A tyrosine on one of the target's helices stands out at this site, with the binder's fourth helix gathered around its ring. The target is a glucosaminidase domain-containing protein from Treponema primitia, and the binder is an 86-residue minibinder. All structures and effects of edits here are computational predictions, not measurements.

Target sequence: MITNSPPAKNTSPESSSSAAERKVPDQSPGVSPERTETFTAERTINPTVNWPLLGQGQMDAEYLASFLLKVNSAADPEFVKQLSLLYVEEAALEGVDHDVAFAQMCLETGFLRYGGLVTNDMNNFCGLGAMSPEKPGERFPTPQMGVRAQIQHLKGYATGDPLSQELVDPRYKYVRYGSAPTIEGLTGTWATDRSYAEKIVGVLQRLYTNSSVAAGQPGP

Starting binder: MSAEELFQKVQRYLFESGVSDRDFFNRLKDRQPPDSPIRKLIKRIIDQAKNPEQLAELAYEAAERAENDSELGREFFDAMREEIEQ

This is the structural model for those sequences.
């Protein structure tokens, strides 16, 4: 009943921990040649602006953290690890795709470099309410609350289903529920930037390009 | 009820009915007497908003003024409440 937990064999070589039991044996050859290494190309993780906001992301928290730190090596590794885990956990509680939410955070914070209206002490990872120097955006007391607010805001755009966690997004009442079930709909609603959705997809493409090198996971 | 509660109900109404934010407020505006202050208020809110979230925010702020004894804010608050309670 309770599946999973103990992965038996530890430490397979970092390269691929296939999934989907068919790789039962392992990463042995016998699979298509080099194509095994490029089998991840069959996973066809090819995000587009029509990608849904609801779902489960593909990358785990360690991968997300490594991705961000590779792009911004000056970021605090312990904070990035914690933040990445928060995205996986909080998004799952509401059924939001954590890769999408993480990519949005990267775009909105400049990969945690900031430099716009929102500053790092605000714990506002998605620009909620940031409109001008006089309205620089919402502030949250902890990173968890900031991530939760972003996830709730995304859920509100994606669906009319009720939130699973207690409401902490102070701007939730301004969201037209269900008006943006895909990334495309965030342009013109979440942000006025006409290329907003494409920018999020661009971050997702970078995220998944690295995965095609590292994945040997159980198929898609 | 508070403006917060009203707006949660408005957003629920829009979701269930399928009416867009812009259509809702245009319809509300068109039901008001010509040249009335409330019709002008709603028109200004519609014209100023750059996107639906800002439209809701501006409308919320106007409705919130009912809690501060604004006669026009109260009239707007009541108009929205009546529309969604049909």
């Amino acid at each position: 009943m309770i599946t999973n937990s103990p992965p038996a064999k530890n430490t397979s070589p970092e390269s691929s921990s296939s999934a989907a039991e068919r790789k039962v044996p392992d990463q042995s050859p016998g699979v298509s040649p080099e194509r095994t290494e490029t089998f991840t190309a069959e996973r066809t993780i090819n995000p587009t602006v029509n990608w849904p906001l609801l779902g489960q992301g593909q990358m785990d928290a360690e991968y997300l953290a490594s991705f961000l730190l590779k792009v911004n090596s000056a970021a605090d590794p312990e904070f990035v690890k914690q933040l990445s885990l928060l995205y996986v956990e909080e998004a799952a509680l509401e059924g939001v795709d954590h890769d999408v939410a993480f990519a949005q955070m990267c775009l909105e914070t400049g990969f945690l470099r900031y430099g716009g209206l929102v500053t790092n002490d605000m714990n506002n990872f998605c620009g909620l309410g940031a409109m001008s120097p006089e309205k620089p955006g919402e502030r949250f007391p902890t990173p968890q609350m900031g991530v939760r607010a972003q996830i709730q805001h995304l859920k509100g755009y994606a669906t009319g289903d009720p939130l699973s966690q207690e409401l902490v997004d102070p701007r939730y009442k301004y969201v037209r529920y269900g008006s943006a079930p895909t990334i495309e709909g965030l342009t013109g609603t979440w942000a006025t930037d006409r290329s907003y959705a494409e920018k999020i997809v661009g971050v997702l493409q970078r995220l998944y390009t690295n995965s095609s090198v590292a994945a040997g996971q159980p198929g898609p | 009820m508070s403006a917060e509660e009203l707006f949660q109900k408005v957003q629920r109404y829009l979701f269930e009915s399928g009416v867009s934010d812009r259509d809702f407020f245009n319809r509300l505006k068109d039901r008001q007497p010509p040249d009335s202050p409330i019709r002008k208020l709603i028109k200004r809110i519609i014209d100023q908003a750059k996107n639906p979230e800002q439209l809701a925010e501006l409308a919320y702020e106007a409705a919130e003024r009912a809690e501060n004894d604004s006669e026009l804010g109260r009239e707007f608050f009541d108009a929205m409440r009546e529309e969604i309670e049909q």

That tyrosine is the target's Tyr174. Nearby, the binder's first helix lies along target residues Lys173, Arg176 and Tyr177. Each round edits the parent sequence, meaning the best design so far, and is judged against it.

Round 1 makes N51L, and the model suggests that it leaves affinity higher than before. The binder's Asn51, in a loop, only grazes the target's Gly188, Thr189 and Thr192. Leucine settles against all of these and Ala191, so this loop probably suits a nonpolar side chain better than an amide. N51L enters the parent sequence.

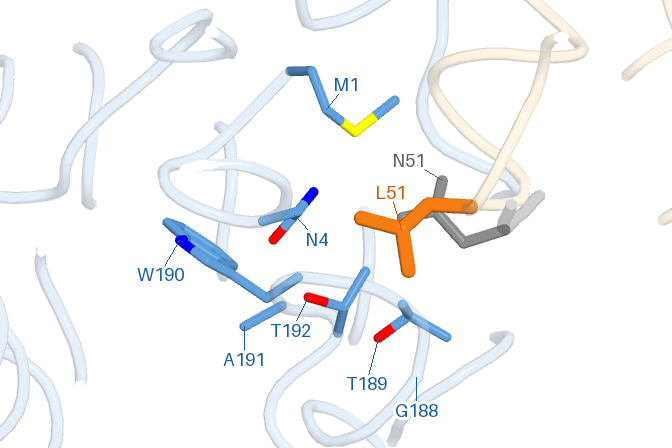
N51L beside target residues Gly188 to Thr192, with the old side chain gray, the new one orange and the target blue. Here and below, any dashes link polar atoms that lie close in one sampled model; the discussion ignores those that don't recur across predictions.

When Q8M, F15Y and I46L are modeled together in round 2, the complex is stabilized. In the binder's first helix, Gln8 has no lasting contact, whereas methionine lies against the target's Tyr172 and Lys173. Tyr15 keeps the phenylalanine's contacts with target Gly160, Tyr177 and Gly178, and position 46, in the third helix, makes no steady contact either way. The new methionine packing is a plausible cause, but this round cannot assign credit. All three edits carry forward.

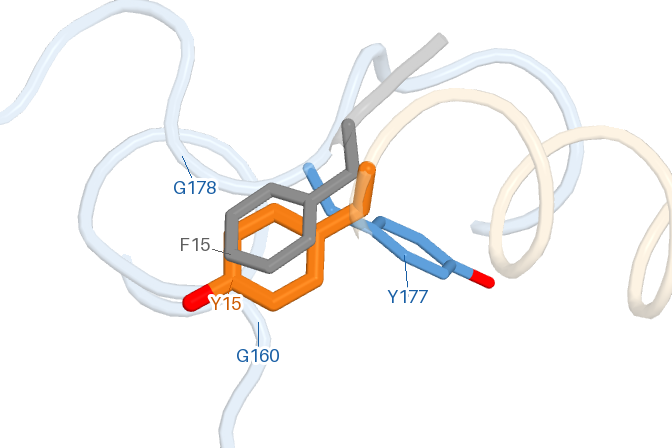
F15Y with target residues Gly160, Tyr177 and Gly178.

The bottom line on E53W, in round 3, is that predicted binding is about the same. From the fourth helix, the binder's Glu53 hydrogen-bonds to target His153 and Tyr157, forms a salt bridge with Arg171 and touches Tyr174. Tryptophan trades all this for packing on target Met131, which may compensate. The parent sequence keeps glutamate.

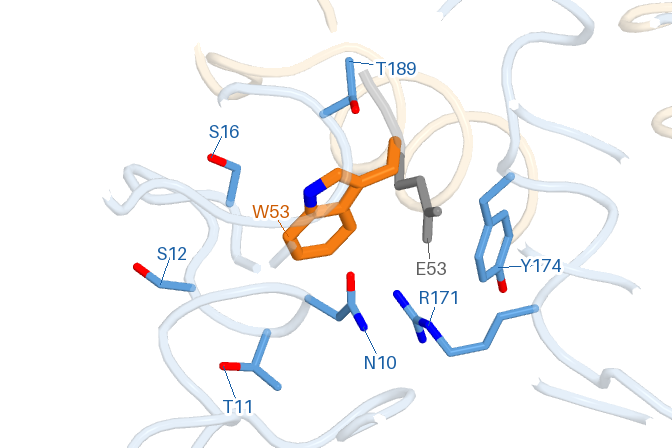
E53W with target residues including Arg171, Tyr174 and Thr189.

Round 4 combines E4G, L14E and E61D, which in this model leave the binder worse at binding. In the first helix, Gly4 and Glu14 barely reach the target's Lys173 and Arg176, where Glu4 and Leu14 pack. In the fourth, Asp61 loses a faint contact with target Lys135. Lost packing and glycine's tendency to loosen helices could both contribute, and the edits are dropped.

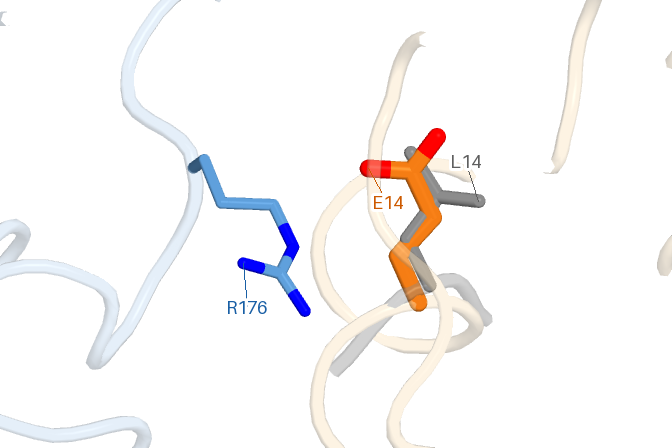
L14E beside the target's Arg176.

In round 5, the E57D substitution is predicted to be roughly neutral for affinity. Aspartate is shorter than glutamate, yet from this spot on the binder's fourth helix it still pairs with the target's Arg171 and rests on Tyr174. The preserved contacts fit the result, and the parent sequence stands.

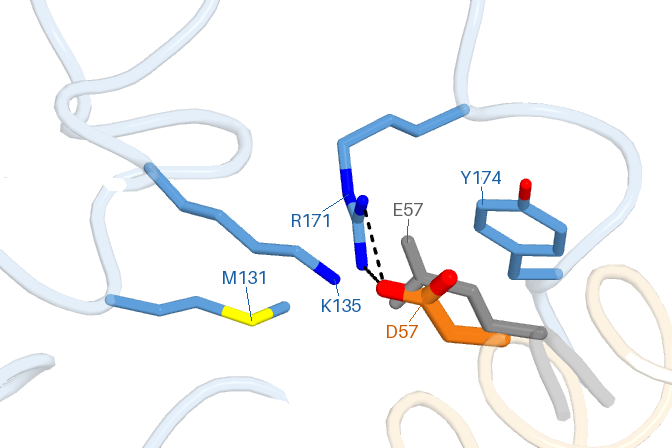
E57D with target residues Met131, Lys135, Arg171 and Tyr174.

With Q11D, in round 6, the binder likely ranks below the parent sequence. Its Gln11, in the first helix, hydrogen-bonds to the backbone of target Lys173 and packs against Lys173, Val175 and Tyr177. Aspartate retains only Tyr177, and the binder's Glu4 and Met8 also lose their packing. Shorter and unable to donate that hydrogen bond, aspartate seems a poor anchor for the helix. Gln11 stays.

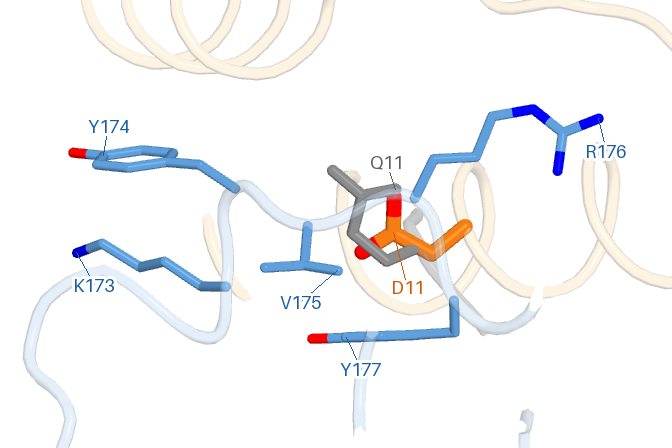
Q11D beside target residues Lys173 to Tyr177.

Round 7 tries S20T, and the model suggests that affinity stays about where it was. Serine and threonine at this binder loop position both just brush the target's Arg176, so the added methyl group apparently finds little to do. The edit is not kept.

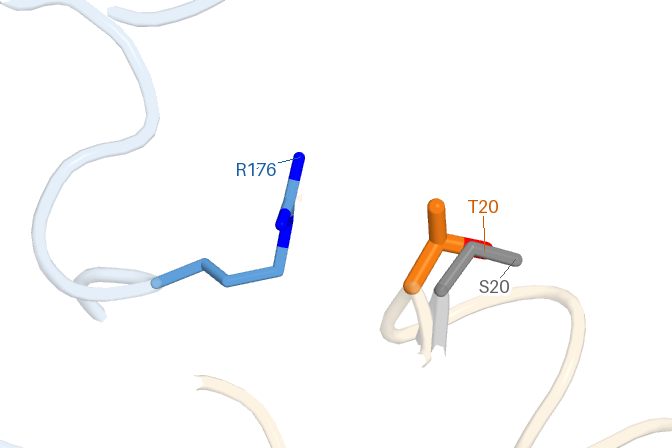
S20T beside the target's Arg176.

When A56E is modeled in round 8, the complex is destabilized. Both residues pack on the target's Tyr174 from the binder's fourth helix, so the contacts alone do not explain the loss. A larger, charged side chain may be hard to accommodate so close to the ring. Alanine remains.

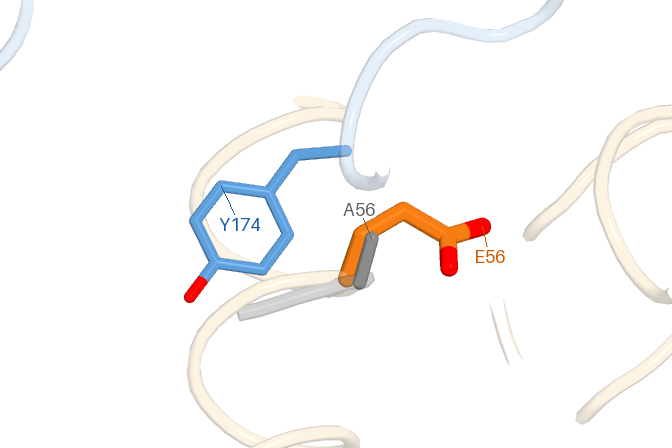
A56E against the target's Tyr174.

For E57M, in round 9, the bottom line is little change in predicted binding. Methionine gives up the salt bridge to target Arg171, keeps Tyr174 and adds packing on Met131. A negative charge therefore seems dispensable at binder position 57, at least when other packing replaces it. The parent sequence is unchanged.

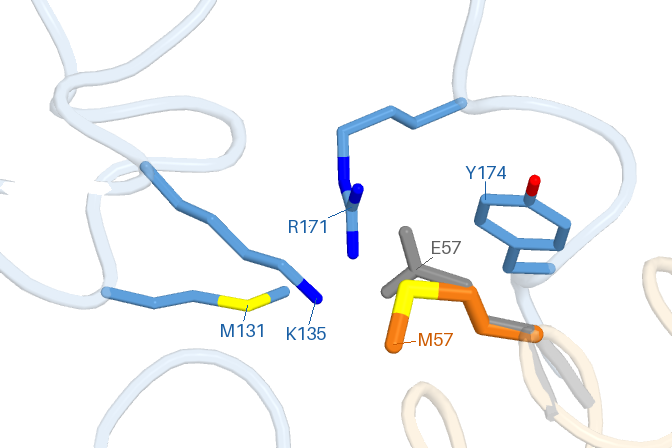
E57M with target residues Met131, Lys135, Arg171 and Tyr174.

Round 10 restores the starting glutamine with M8Q, which in this model leaves the binder worse at binding. Packing on target Tyr172 and Lys173 disappears, and the binder's Arg12 and Leu14 slip off Tyr177 and Arg176, respectively. This isolates one edit from round 2 and supports a real role for Met8, probably through nonpolar contact with the tyrosine ring and lysine stem. Methionine is retained.

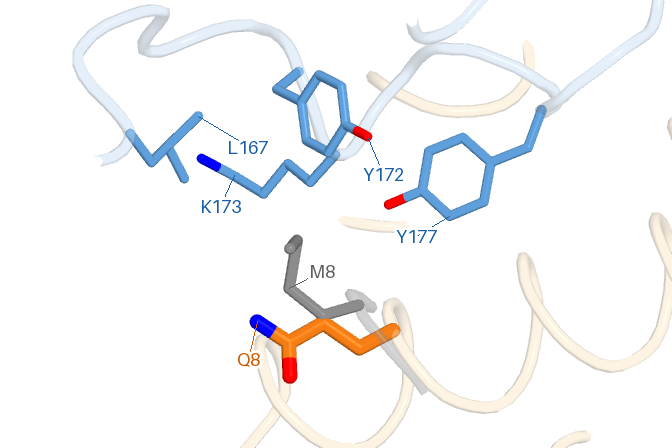
M8Q with target residues Leu167, Tyr172, Lys173 and Tyr177.

The Y15K substitution of round 11 reduces predicted affinity. The binder's Tyr15 covers target Gly160, Tyr177 and Gly178, while lysine finds no stable partner, and Glu4 and Met8 lose their hold as well. Glycines leave the backbone exposed, which likely favors a flat ring, whether phenylalanine or tyrosine, over a flexible charged chain. Tyr15 stays.

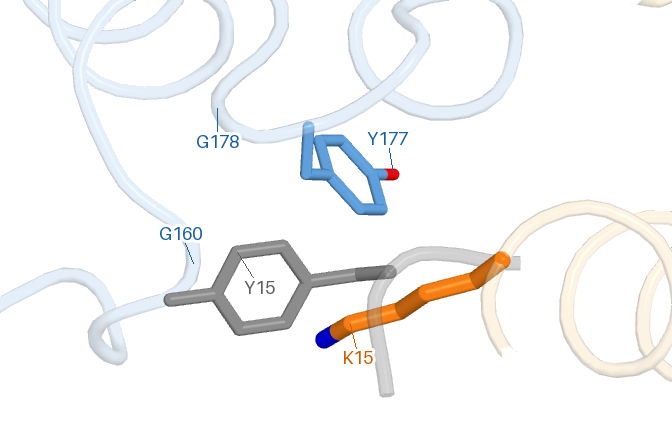
Y15K with target residues Gly160, Tyr177 and Gly178.

With E57V, in round 12, the binder is expected to rank below the parent sequence. Valine still touches target Tyr174, but it has neither the Arg171 salt bridge of glutamate and aspartate nor methionine's reach to Met131. Position 57 may need one or the other, and valine's branched shape also suits helices poorly. The edit is discarded.

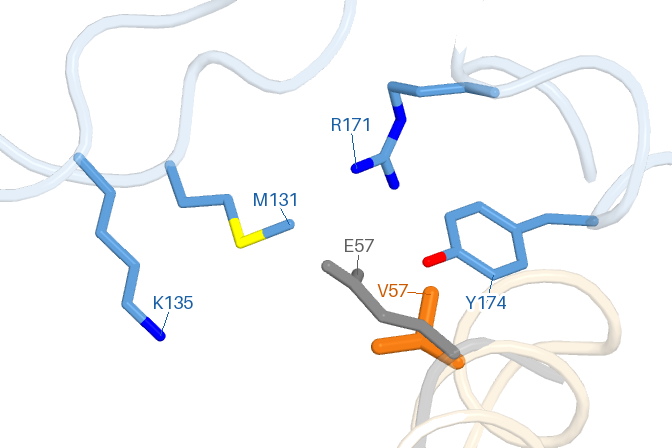
E57V with target residues Met131, Lys135, Arg171 and Tyr174.

Round 13 brings F7L, M8Q and L14I to the first helix, and the model suggests that they leave affinity far lower than before. Leu7 packs on target Lys173 and Tyr174, where phenylalanine only skims Lys173. However, Gln8 loses methionine's packing, and Ile14 loses contact with target Arg176. M8Q is already unfavorable alone, so the larger drop hints at a further cost from one or both of the other edits. None is kept.

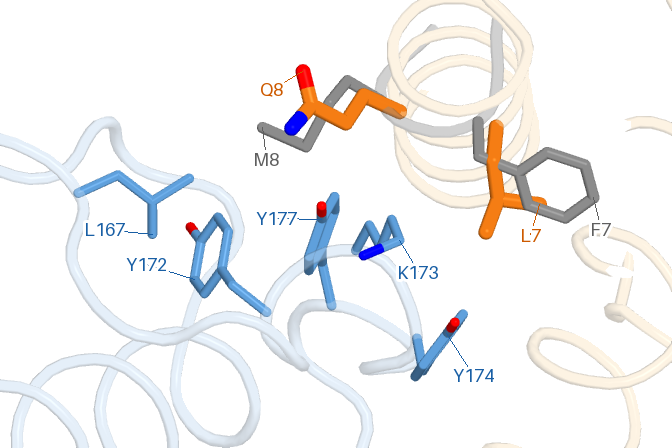
M8Q and F7L with target residues Leu167, Tyr172, Lys173, Tyr174 and Tyr177.

When D21T is modeled in round 14, the complex is stabilized. At this position in the binder's second helix, both the parent's aspartate and the new threonine make only glancing contact with target Arg176. No new contact accounts for the gain, so its cause is unclear. D21T joins the parent sequence.

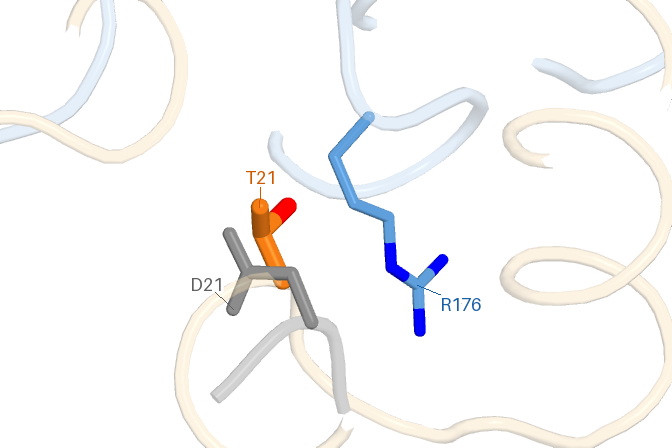
D21T beside the target's Arg176.

Round 15 edits the fourth helix with E53K, Q54N and E61D, and the bottom line is poorer predicted binding. Lys53 abandons glutamate's partners on the target, His153, Tyr157, Arg171 and Tyr174, and hydrogen-bonds instead to the backbone of Thr189 and Trp190. Asn54 loses glutamine's packing on target Met131, and Asp61 no longer grazes Lys135. Since tryptophan is tolerated at 53, losing glutamate's bonds is probably not the whole story. A positive charge near Arg171 may hurt, but the edits cannot be separated, and all are dropped.

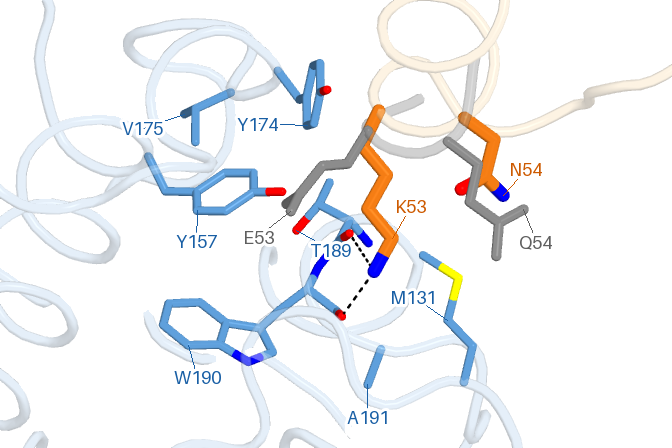
E53K and Q54N with target residues including Met131, Tyr157, Tyr174, Thr189 and Trp190.

The best design overall comes from round 14 and carries Q8M, F15Y, D21T, I46L and N51L. It is predicted to bind far better than the starting binder, with a confidently modeled interface.

Final binder: MSAEELFMKVQRYLYESGVSTRDFFNRLKDRQPPDSPIRKLIKRILDQAKLPEQLAELAYEAAERAENDSELGREFFDAMREEIEQ

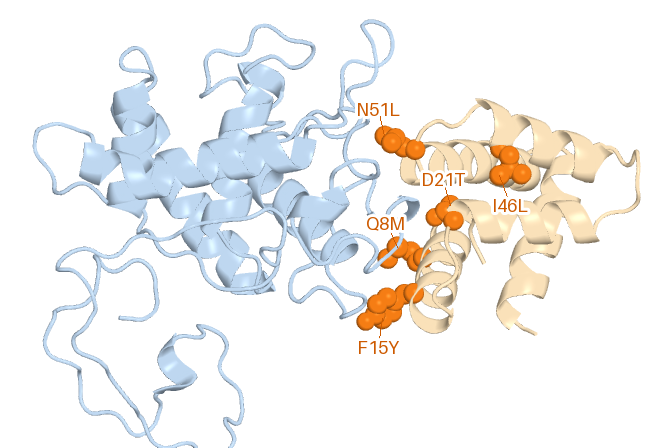
The final complex, with the target pale blue, the binder pale orange and side chains that differ from the start as orange spheres.

For this target, the predictions favor a first helix that lies closely along target residues Tyr172 to Gly178. On the binder, that means nonpolar methionine at 8, glutamine at 11 to bond with the target's Lys173 backbone, and an aromatic ring at 15. Leu14, against target Arg176, looks worth keeping, though it is never changed alone. Leucine is favored at 51, against the target's Gly188 to Thr192 loop, and threonine over aspartate at 21.

Around the target's Tyr174, the predictions favor small alanine at binder position 56, next to the packing supplied by Tyr60. Positions 53 and 57 are more permissive, accepting either an acid that pairs with target Arg171 or a large nonpolar side chain that reaches Met131. The single changes to avoid are glutamine at 8, aspartate at 11, lysine at 15, glutamate at 56 and valine at 57.